Designing a minibinder against a plant acid phosphatase

This site on an acid phosphatase from land plants (Embryophyta) poses a mixed chemical problem. Its loops present aromatic and aliphatic side chains, while nearby helices carry charges of both signs. A binder, here a 66-residue minibinder with two helices, has to cover the nonpolar surface without leaving buried polar groups unpaired.

Target sequence: MNSTRLSTHSPYLRFCHCSLSLPLHSQFVALLHLRQYPSPRKLAPLRAPDRTHKSDSWCRPSISSSMASSTPPTQAEARPFSVLFVCLGNICRSPAAEGVFRDIVKKRGLDSKFEIDSAGTIGYHEGNLADPRMRAAAKKRGIEITSISRPIQPSDFRNFDLILAMDKQNREDILGAFERWKFRETLPDDAHKKVKLMCSYCKKHTDNEVPDPYYGGPQGFEKVLDLLEDACESLLDSILAESNS

Starting binder sequence: MTPIEMEIRHLRRQLAFLLRHLRDTQRLLRNPGNEEDRAFFRRDIRLLRADIRAVRAALRAAEAAQ

This is the structural model for those sequences.
Amino acid sequence: MNSTRLSTHSPYLRFCHCSLSLPLHSQFVALLHLRQYPSPRKLAPLRAPDRTHKSDSWCRPSISSSMASSTPPTQAEARPFSVLFVCLGNICRSPAAEGVFRDIVKKRGLDSKFEIDSAGTIGYHEGNLADPRMRAAAKKRGIEITSISRPIQPSDFRNFDLILAMDKQNREDILGAFERWKFRETLPDDAHKKVKLMCSYCKKHTDNEVPDPYYGGPQGFEKVLDLLEDACESLLDSILAESNS
Amino acid sequence: MTPIEMEIRHLRRQLAFLLRHLRDTQRLLRNPGNEEDRAFFRRDIRLLRADIRAVRAALRAAEAAQ
Repeated sequence: MNSTRLSTHSPYLRFCHCSLSLPLHSQFVALLHLRQYPSPRKLAPLRAPDRTHKSDSWCRPSISSSMASSTPPTQAEARPFSVLFVCLGNICRSPAAEGVFRDIVKKRGLDSKFEIDSAGTIGYHEGNLADPRMRAAAKKRGIEITSISRPIQPSDFRNFDLILAMDKQNREDILGAFERWKFRETLPDDAHKKVKLMCSYCKKHTDNEVPDPYYGGPQGFEKVLDLLEDACESLLDSILAESNS
Repeated sequence: MTPIEMEIRHLRRQLAFLLRHLRDTQRLLRNPGNEEDRAFFRRDIRLLRADIRAVRAALRAAEAAQ
């Protein structure tokens, strides 16, 4: 009965940060705190509340679940290209990346061609909105951050076409999670190739990493947004160029 | 590296991060800027303390199984 606070939806039975920290056995995840939502929702959708995703019109149905939805795939069109942005806590950098990329694809009229989400390498904030300082900085630029924090999970390696790490430590942690899960969760052998650094797409900046703004002053949040706007524009261009080849 | 050794390494890194983050969030709470930021930092500290306890327990269990 321990650890009942964490949600139990994952194969690890319920710990958000456990999904990253511990796959002692996915069913033993119950020994850590579970947030009720590890949702599914997200993926495990309850009924979704979400209260909808914040950009209602373009939100992917938060429930991995949901969209699945009953809509049959259209014939001539491929399924959406799916992008996951990952940082440490999923409260600053990756929520901002999700918001920036979603805004860019919307402004180009391409939002129906993308599935966009974000996650953290640890789950201690699971279920929370992004850091209000990051949300405020993005809002001044007209970008709404609507993410609900969650840890990366094994299905992300199956479901996303591209997984973007904000810094090198994030990349190492994503790859470490892949190695811990690879055989137990039956992950694709080459799923690690989906993992790229966000700043590898930067064209206007020489920065190699998106720095963590959590501990600094407001200029840190502006720097993050500058880098992400640069990288996300180039990312979209790169994805479109590959789909036309 | 064996699976249990990888897990212990991961848990130790996670614990080190959580402890540092708790300390630094407590510093931010001393000058929160506004009430929304204060509430966010207070909630964050509660979650961090719970997670630290959980990770310490998981680490002890993993080390005992080694």

All structures and binding outcomes here are computed predictions, with no affinity measurements behind them. Each variant is made from the best design so far, the working design, and compared with it. Mutations are always in the binder.

1. What follows from glutamine in place of Phe40 and threonine in place of Ala54? Both lie in helix 2, where Phe40 rests against target Ile91, His125, Asp131 and Pro132, and Ala54 has no lasting contact. Prediction: the variant is a much poorer predicted binder and is dropped. It cannot be placed reliably on the target. Losing the aromatic ring is the likelier cause, though the mutations are not tested separately.

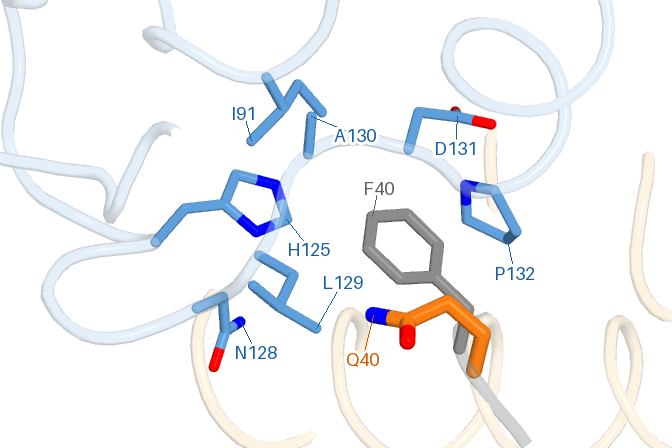
Glutamine (orange) in place of Phe40 (gray), overlaid on the earlier pose, near target Ile91, His125, Asp131 and Pro132 (blue). In every panel, a dashed line is a polar contact in that particular model; the text counts only contacts that most of the models share.

2. How does the binder fare with arginine in place of Asp24, glutamine in place of Arg43 and threonine in place of Val55? Asp24, in helix 1, touches target Tyr215. In helix 2, Arg43 hydrogen-bonds to target Asn128 and Val55 has no regular partner. Prediction: predicted binding is much stronger, and this becomes the working design. Arg24 still meets Tyr215, Gln43 only grazes Asn128, and a shifted pose brings binder Leu28 against Tyr215. Arginine's long side chain may cover that ring better, but no single mutation can be credited.

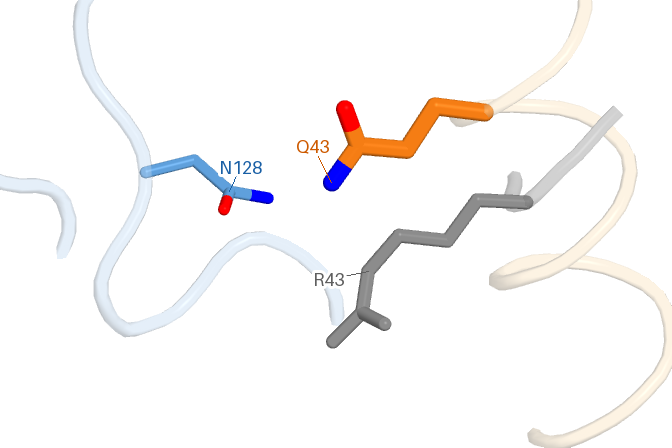
Glutamine in place of Arg43, beside target Asn128.

3. What does tyrosine in place of Phe41 do? This helix 2 ring lies against target Arg133 and Tyr214. Prediction: the variant underperforms in silico and is set aside. Tyr41 gains a hydrogen bond to Arg133 but leaves Tyr214. Binder Gln43 bonds to target Asn128, while binder Arg13 and Leu28 lose target Asp173 and Tyr215, respectively. Accommodating the hydroxyl seems to cost more than the new bonds repay.

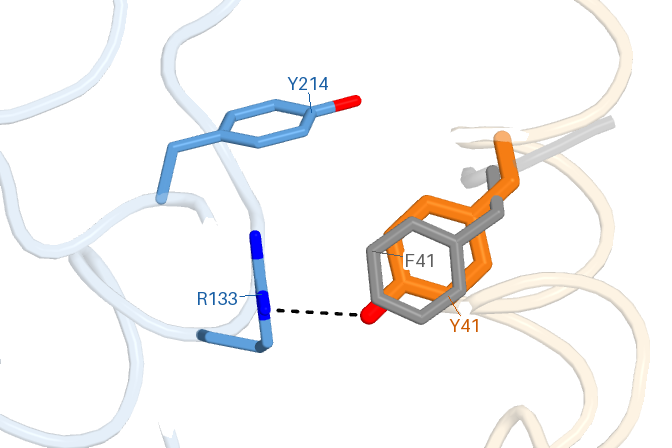
Tyrosine in place of Phe41, with target Arg133 and Tyr214.

4. What about asparagine in place of Asp37 and methionine in place of Ala65? Asp37, in the binder's loop, touches target Arg133, while Ala65, ending helix 2, has no stable contact. Prediction: the variant is a better predicted binder, and both mutations carry forward. Asn37 stays against Arg133 and Met65 finds no steady partner. The binder shifts, bringing its Pro3 and Met6 onto target Phe183 while giving up contacts that include its Thr25 hydrogen bond to target Tyr214. The local contacts do not explain the gain.

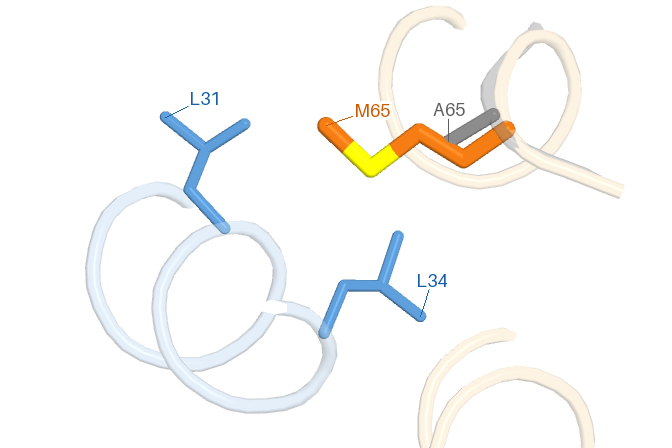
Methionine in place of Ala65 near target Leu31 and Leu34, with the old binder overlaid on the new pose.

5. What comes of alanine in place of Met6 and arginine in place of Leu11? In helix 1, Met6 lies against target Arg180 and Phe183, while Leu11 now has no consistent contact. Prediction: the variant is expected to be a weaker binder and is not kept. Neither new residue engages the target, binder Pro3 leaves Phe183, and binder Glu7 loses its salt bridge to Arg180. Alanine may be too short to hold this end down, though Arg11 could contribute.

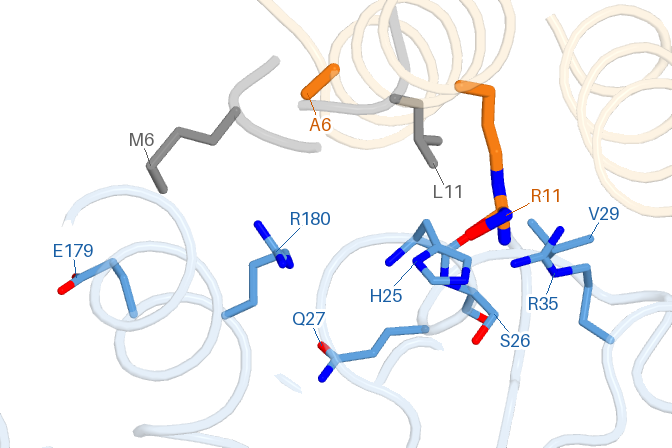
Alanine in place of Met6 and arginine in place of Leu11, with target residues including His25, Gln27, Glu179 and Arg180.

6. What is the effect of alanine in place of Leu48? This helix 2 leucine leans on target Tyr124. Prediction: the variant is favored by the calculation and becomes the working design. Ala48 still reaches Tyr124. Binder Thr25 regains its hydrogen bond to target Tyr214, binder Asp44 settles against the same ring, and binder Phe40 meets target His125. The smaller side chain probably lets the helices sit closer to these loops.

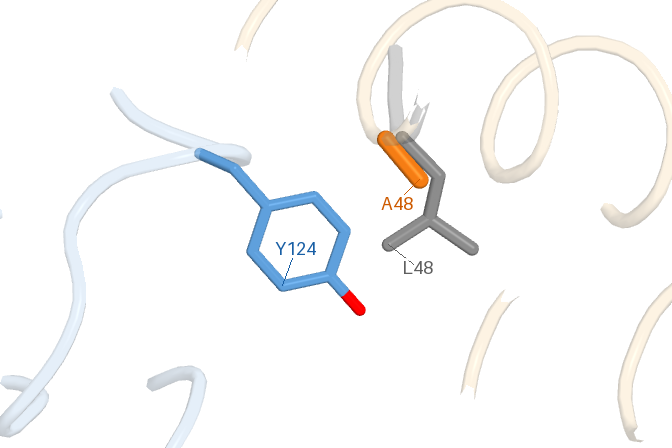
Alanine in place of Leu48, beside target Tyr124.

7. How do glutamine in place of Met6 and valine in place of Arg24 compare? Met6 spans target Glu179, Arg180 and Phe183, and Arg24 lies against target Tyr215. Prediction: predicted binding is much weaker, so the working design stands. Gln6 only brushes Arg180, and binder His10 loses its hydrogen bond there. Val24 still touches Tyr215, but binder His21 no longer rests against that ring. A polar amide at 6 and a short, branched residue at 24 could each unsettle helix 1.

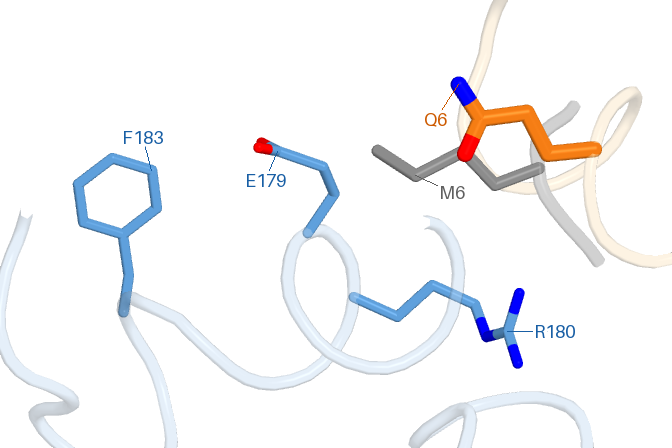
Glutamine in place of Met6, with target Glu179, Arg180 and Phe183.

8. What happens with leucine in place of Ala62? This alanine, late in helix 2, has no regular target partner. Prediction: predicted binding is about the same, and Ala62 stays. Leu62 just skims target Val29, presumably burying too little surface to matter.

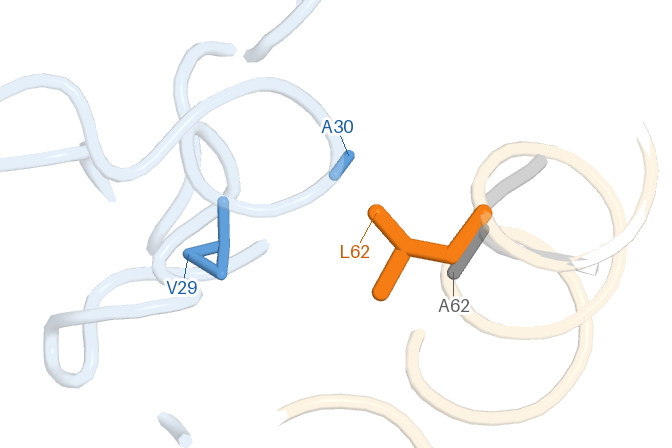
Leucine in place of Ala62 near target Val29 and Ala30, with the old binder overlaid on the new pose.

9. What results from leucine in place of Met6, serine in place of Gln43 and alanine in place of Met65? Met6 contacts target Glu179, Arg180 and Phe183, while Gln43 and Met65 graze target Asn128 and Gln36, respectively. Prediction: the variant performs about equally in silico and is not adopted. Leu6 keeps Glu179 and Arg180, Ser43 and Ala65 make no lasting contact, and binder Ala48 leaves target Tyr124. Another sizeable nonpolar residue appears able to stand in for Met6.

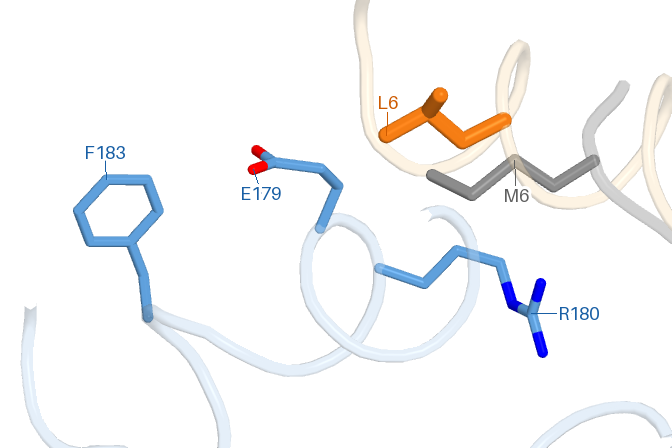
Leucine in place of Met6, with target Glu179, Arg180 and Phe183.

10. What about tyrosine in place of Arg13, leucine in place of Phe41 and valine in place of Asp44? Arg13, in helix 1, forms a salt bridge with target Asp173. In helix 2, Phe41 touches target Arg133 and Tyr214, and Asp44 hydrogen-bonds to target Tyr124, His125 and Tyr214. Prediction: the variant is strongly disfavored by the calculation and is discarded. No dependable bound arrangement emerges. Valine cannot make aspartate's side-chain hydrogen bonds, a plausible cause, but the lost charge at 13 and ring at 41 may also count.

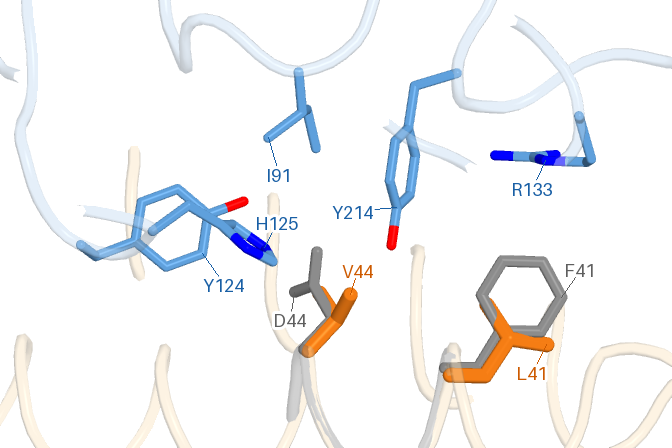
Valine in place of Asp44 and leucine in place of Phe41, overlaid on the earlier pose, with target Tyr124, His125, Arg133 and Tyr214.

11. How does the design respond to arginine in place of Gln14 and isoleucine in place of Ala48? Gln14, in helix 1, touches target Ile122, and Ala48 touches target Tyr124. Prediction: this is a poorer predicted binder, and neither mutation is kept. Both new residues retain those partners, but binder Phe40 and Asp44 lose their close fit against target His125, and Asp44 also against target Tyr214. Bulk at 48 may push helix 2 outward, consistent with variant 6, although Arg14 could share responsibility.

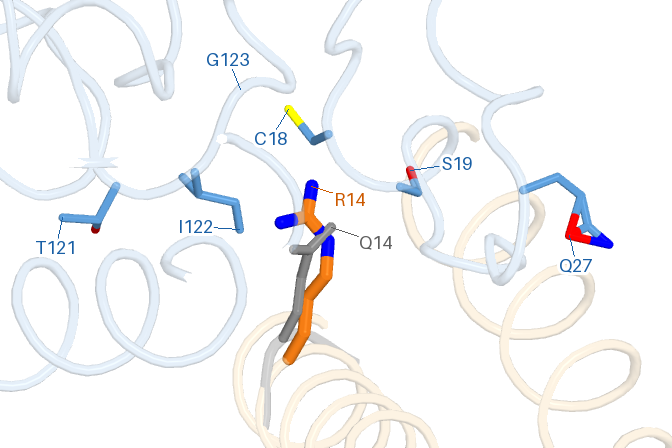
Arginine in place of Gln14, near target Thr121, Ile122 and Gly123.

12. What follows from tryptophan in place of Phe17, isoleucine in place of Leu47 and glutamate in place of Ala61? Phe17, in helix 1, covers target Leu88 and Ile122. In helix 2, Leu47 meets target Tyr124 and His125, and Ala61 has no stable contact. Prediction: the variant underperforms in silico, leaving the working design unchanged. Trp17 additionally reaches Tyr124, Ile47 loses His125, and Glu61 stays unengaged. Backbone hydrogen bonds to Tyr124 appear, but binder Met6, Glu7 and His10 lose interactions with target Arg180. The larger ring may tilt helix 1, though its effect is not isolated.

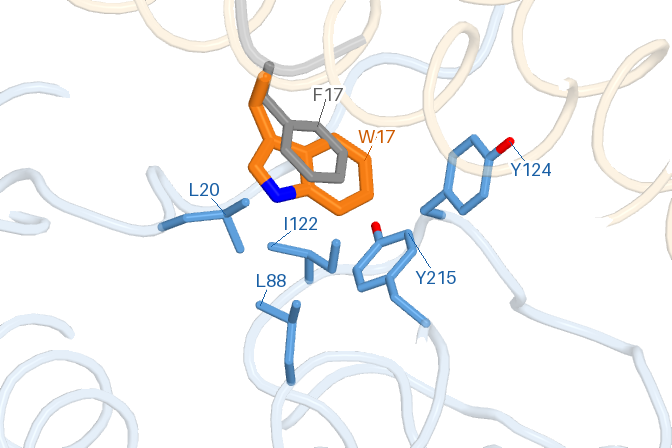
Tryptophan in place of Phe17 near target Leu88, Ile122 and Tyr124, with the old binder overlaid on the new pose.

13. What does tyrosine in place of Ile4 do? Ile4, early in helix 1, has no persistent target contact. Prediction: the variant is expected to bind about as well, and Ile4 remains. Tyr4 only brushes target Leu24 and His25, which suggests a peripheral position.

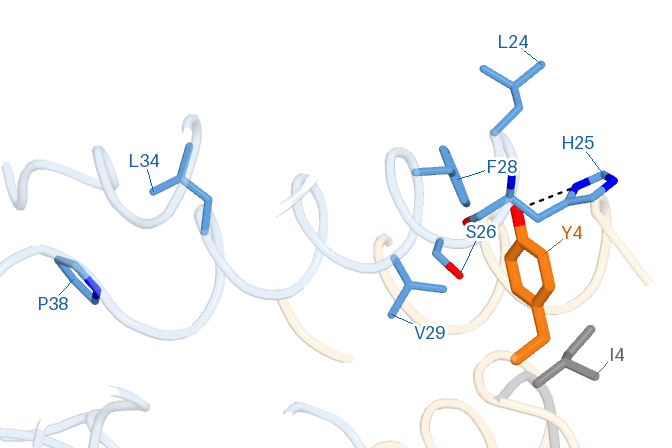
Tyrosine in place of Ile4, near target Leu24, His25 and Phe28.

14. What is the effect of alanine in place of Met65 alone? The methionine makes glancing contact with target Gln36. Prediction: the calculation has no clear preference, so Met65 stays. Ala65 loses that contact at no apparent cost. This hints that Asn37 supplies the gain in variant 4, although the surrounding design differs.

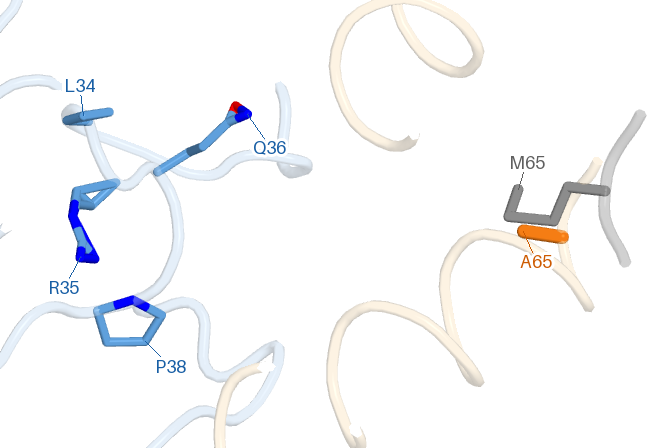
Alanine in place of Met65, near target Leu34, Arg35 and Gln36.

15. What comes of tyrosine in place of Ile4, alanine in place of His10 and leucine in place of Thr25? All are in helix 1, where Ile4 is unengaged, His10 hydrogen-bonds to target Arg180, and Thr25 to target Tyr214. Prediction: the variant is expected to be a far weaker binder and is dropped. Its position on the target is too uncertain to assign contacts. Since Tyr4 alone is neutral, the likely cause is the loss of a polar partner for Arg180, Tyr214 or both.

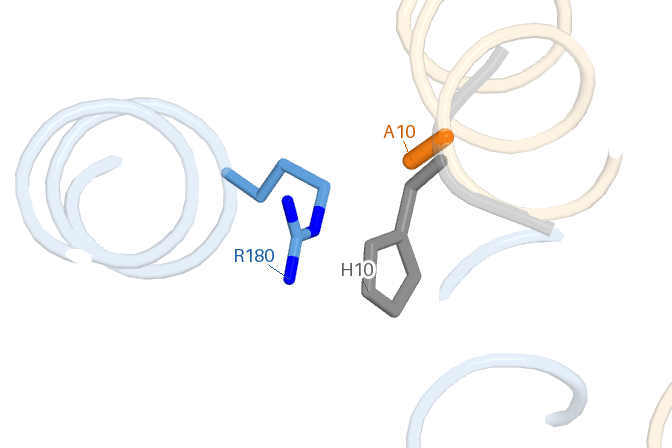
Alanine in place of His10, overlaid on the earlier pose, beside target Arg180.

16. How do phenylalanine in place of Ile4 and tryptophan in place of His10 fare? Ile4 lacks a partner, while His10 both lies against and hydrogen-bonds to target Arg180. Prediction: the variant is a comparable predicted binder and is not carried forward. Phe4 meets target Phe28. Trp10 loses the hydrogen bond but spreads across target Thr121, Ile122, Asp173 and Arg180. The added surface may offset the missing bond.

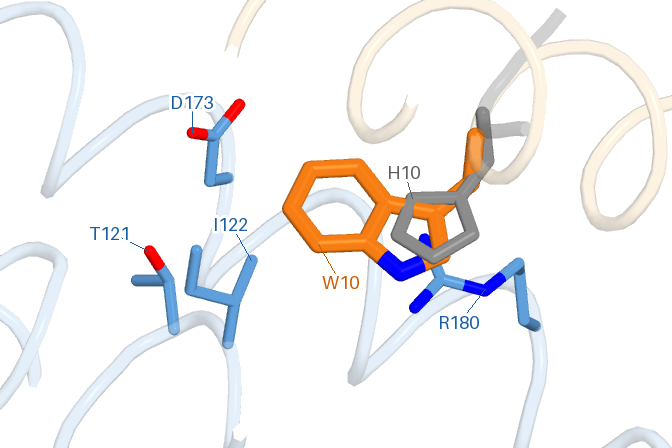
Tryptophan in place of His10, with target Thr121, Ile122, Asp173 and Arg180.

17. What happens with glutamate in place of Asp44? The aspartate nestles among target Tyr124, His125 and Tyr214, hydrogen-bonding to each. Prediction: predicted binding is far weaker, and Asp44 is retained. Glu44 still bonds to His125 and Tyr214, but loses its bond to Tyr124 and the snug fit against the rings. Binder Met6, Glu7 and His10 also lose interactions with target Arg180. With the charge unchanged, the extra methylene probably forces the binder out of position.

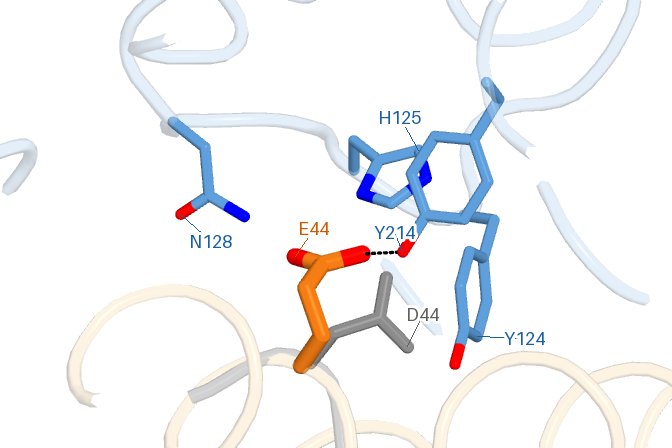
Glutamate in place of Asp44 near target Tyr124, His125 and Tyr214, with the old binder overlaid on the new pose.

The best design overall is variant 6, a much better predicted binder than the start, with a confidently modelled interface. It differs from the start by Arg24, Asn37, Gln43, Ala48, Thr55 and Met65.

Final sequence: MTPIEMEIRHLRRQLAFLLRHLRRTQRLLRNPGNEENRAFFRQDIRLARADIRATRAALRAAEAMQ

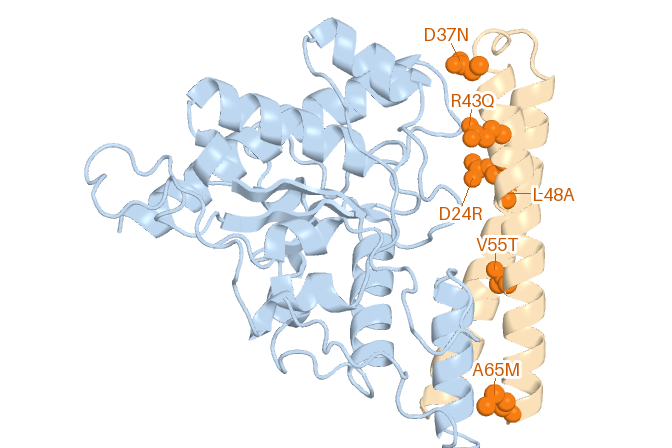
The whole final complex, with the target pale blue, the binder pale orange and side chains that differ from the start as orange spheres.

The predictions favor a close fit around target Tyr124, His125, Tyr214 and Tyr215. Single mutations give the clearest guidance, all on binder helix 2: a short carboxylate at 44, a small residue at 48, and phenylalanine over tyrosine at 41. Combined mutations, less conclusively, support an aromatic ring at 40, a small hydrogen-bonding residue at 25, arginine at 24 and asparagine at 37. Binder His21 and Leu28 also contact the tyrosines but are never varied.

Along helix 1, the predictions favor keeping hold of target Arg180, with methionine or leucine at 6, the Glu7 salt bridge, and histidine or tryptophan at 10. Binder Arg13 pairs with target Asp173, and binder Phe17 covers target Leu88 and Ile122. None of these preferences is tested in isolation.

The changes to avoid, by these calculations, are extra length at 44, bulk at 48, a hydroxyl on the ring at 41 and, more tentatively, small or polar residues at 6. The mutations tried at peripheral positions 4, 62 and 65 appear to offer little, and a new contact is no predicted benefit when it comes at the expense of the fit elsewhere.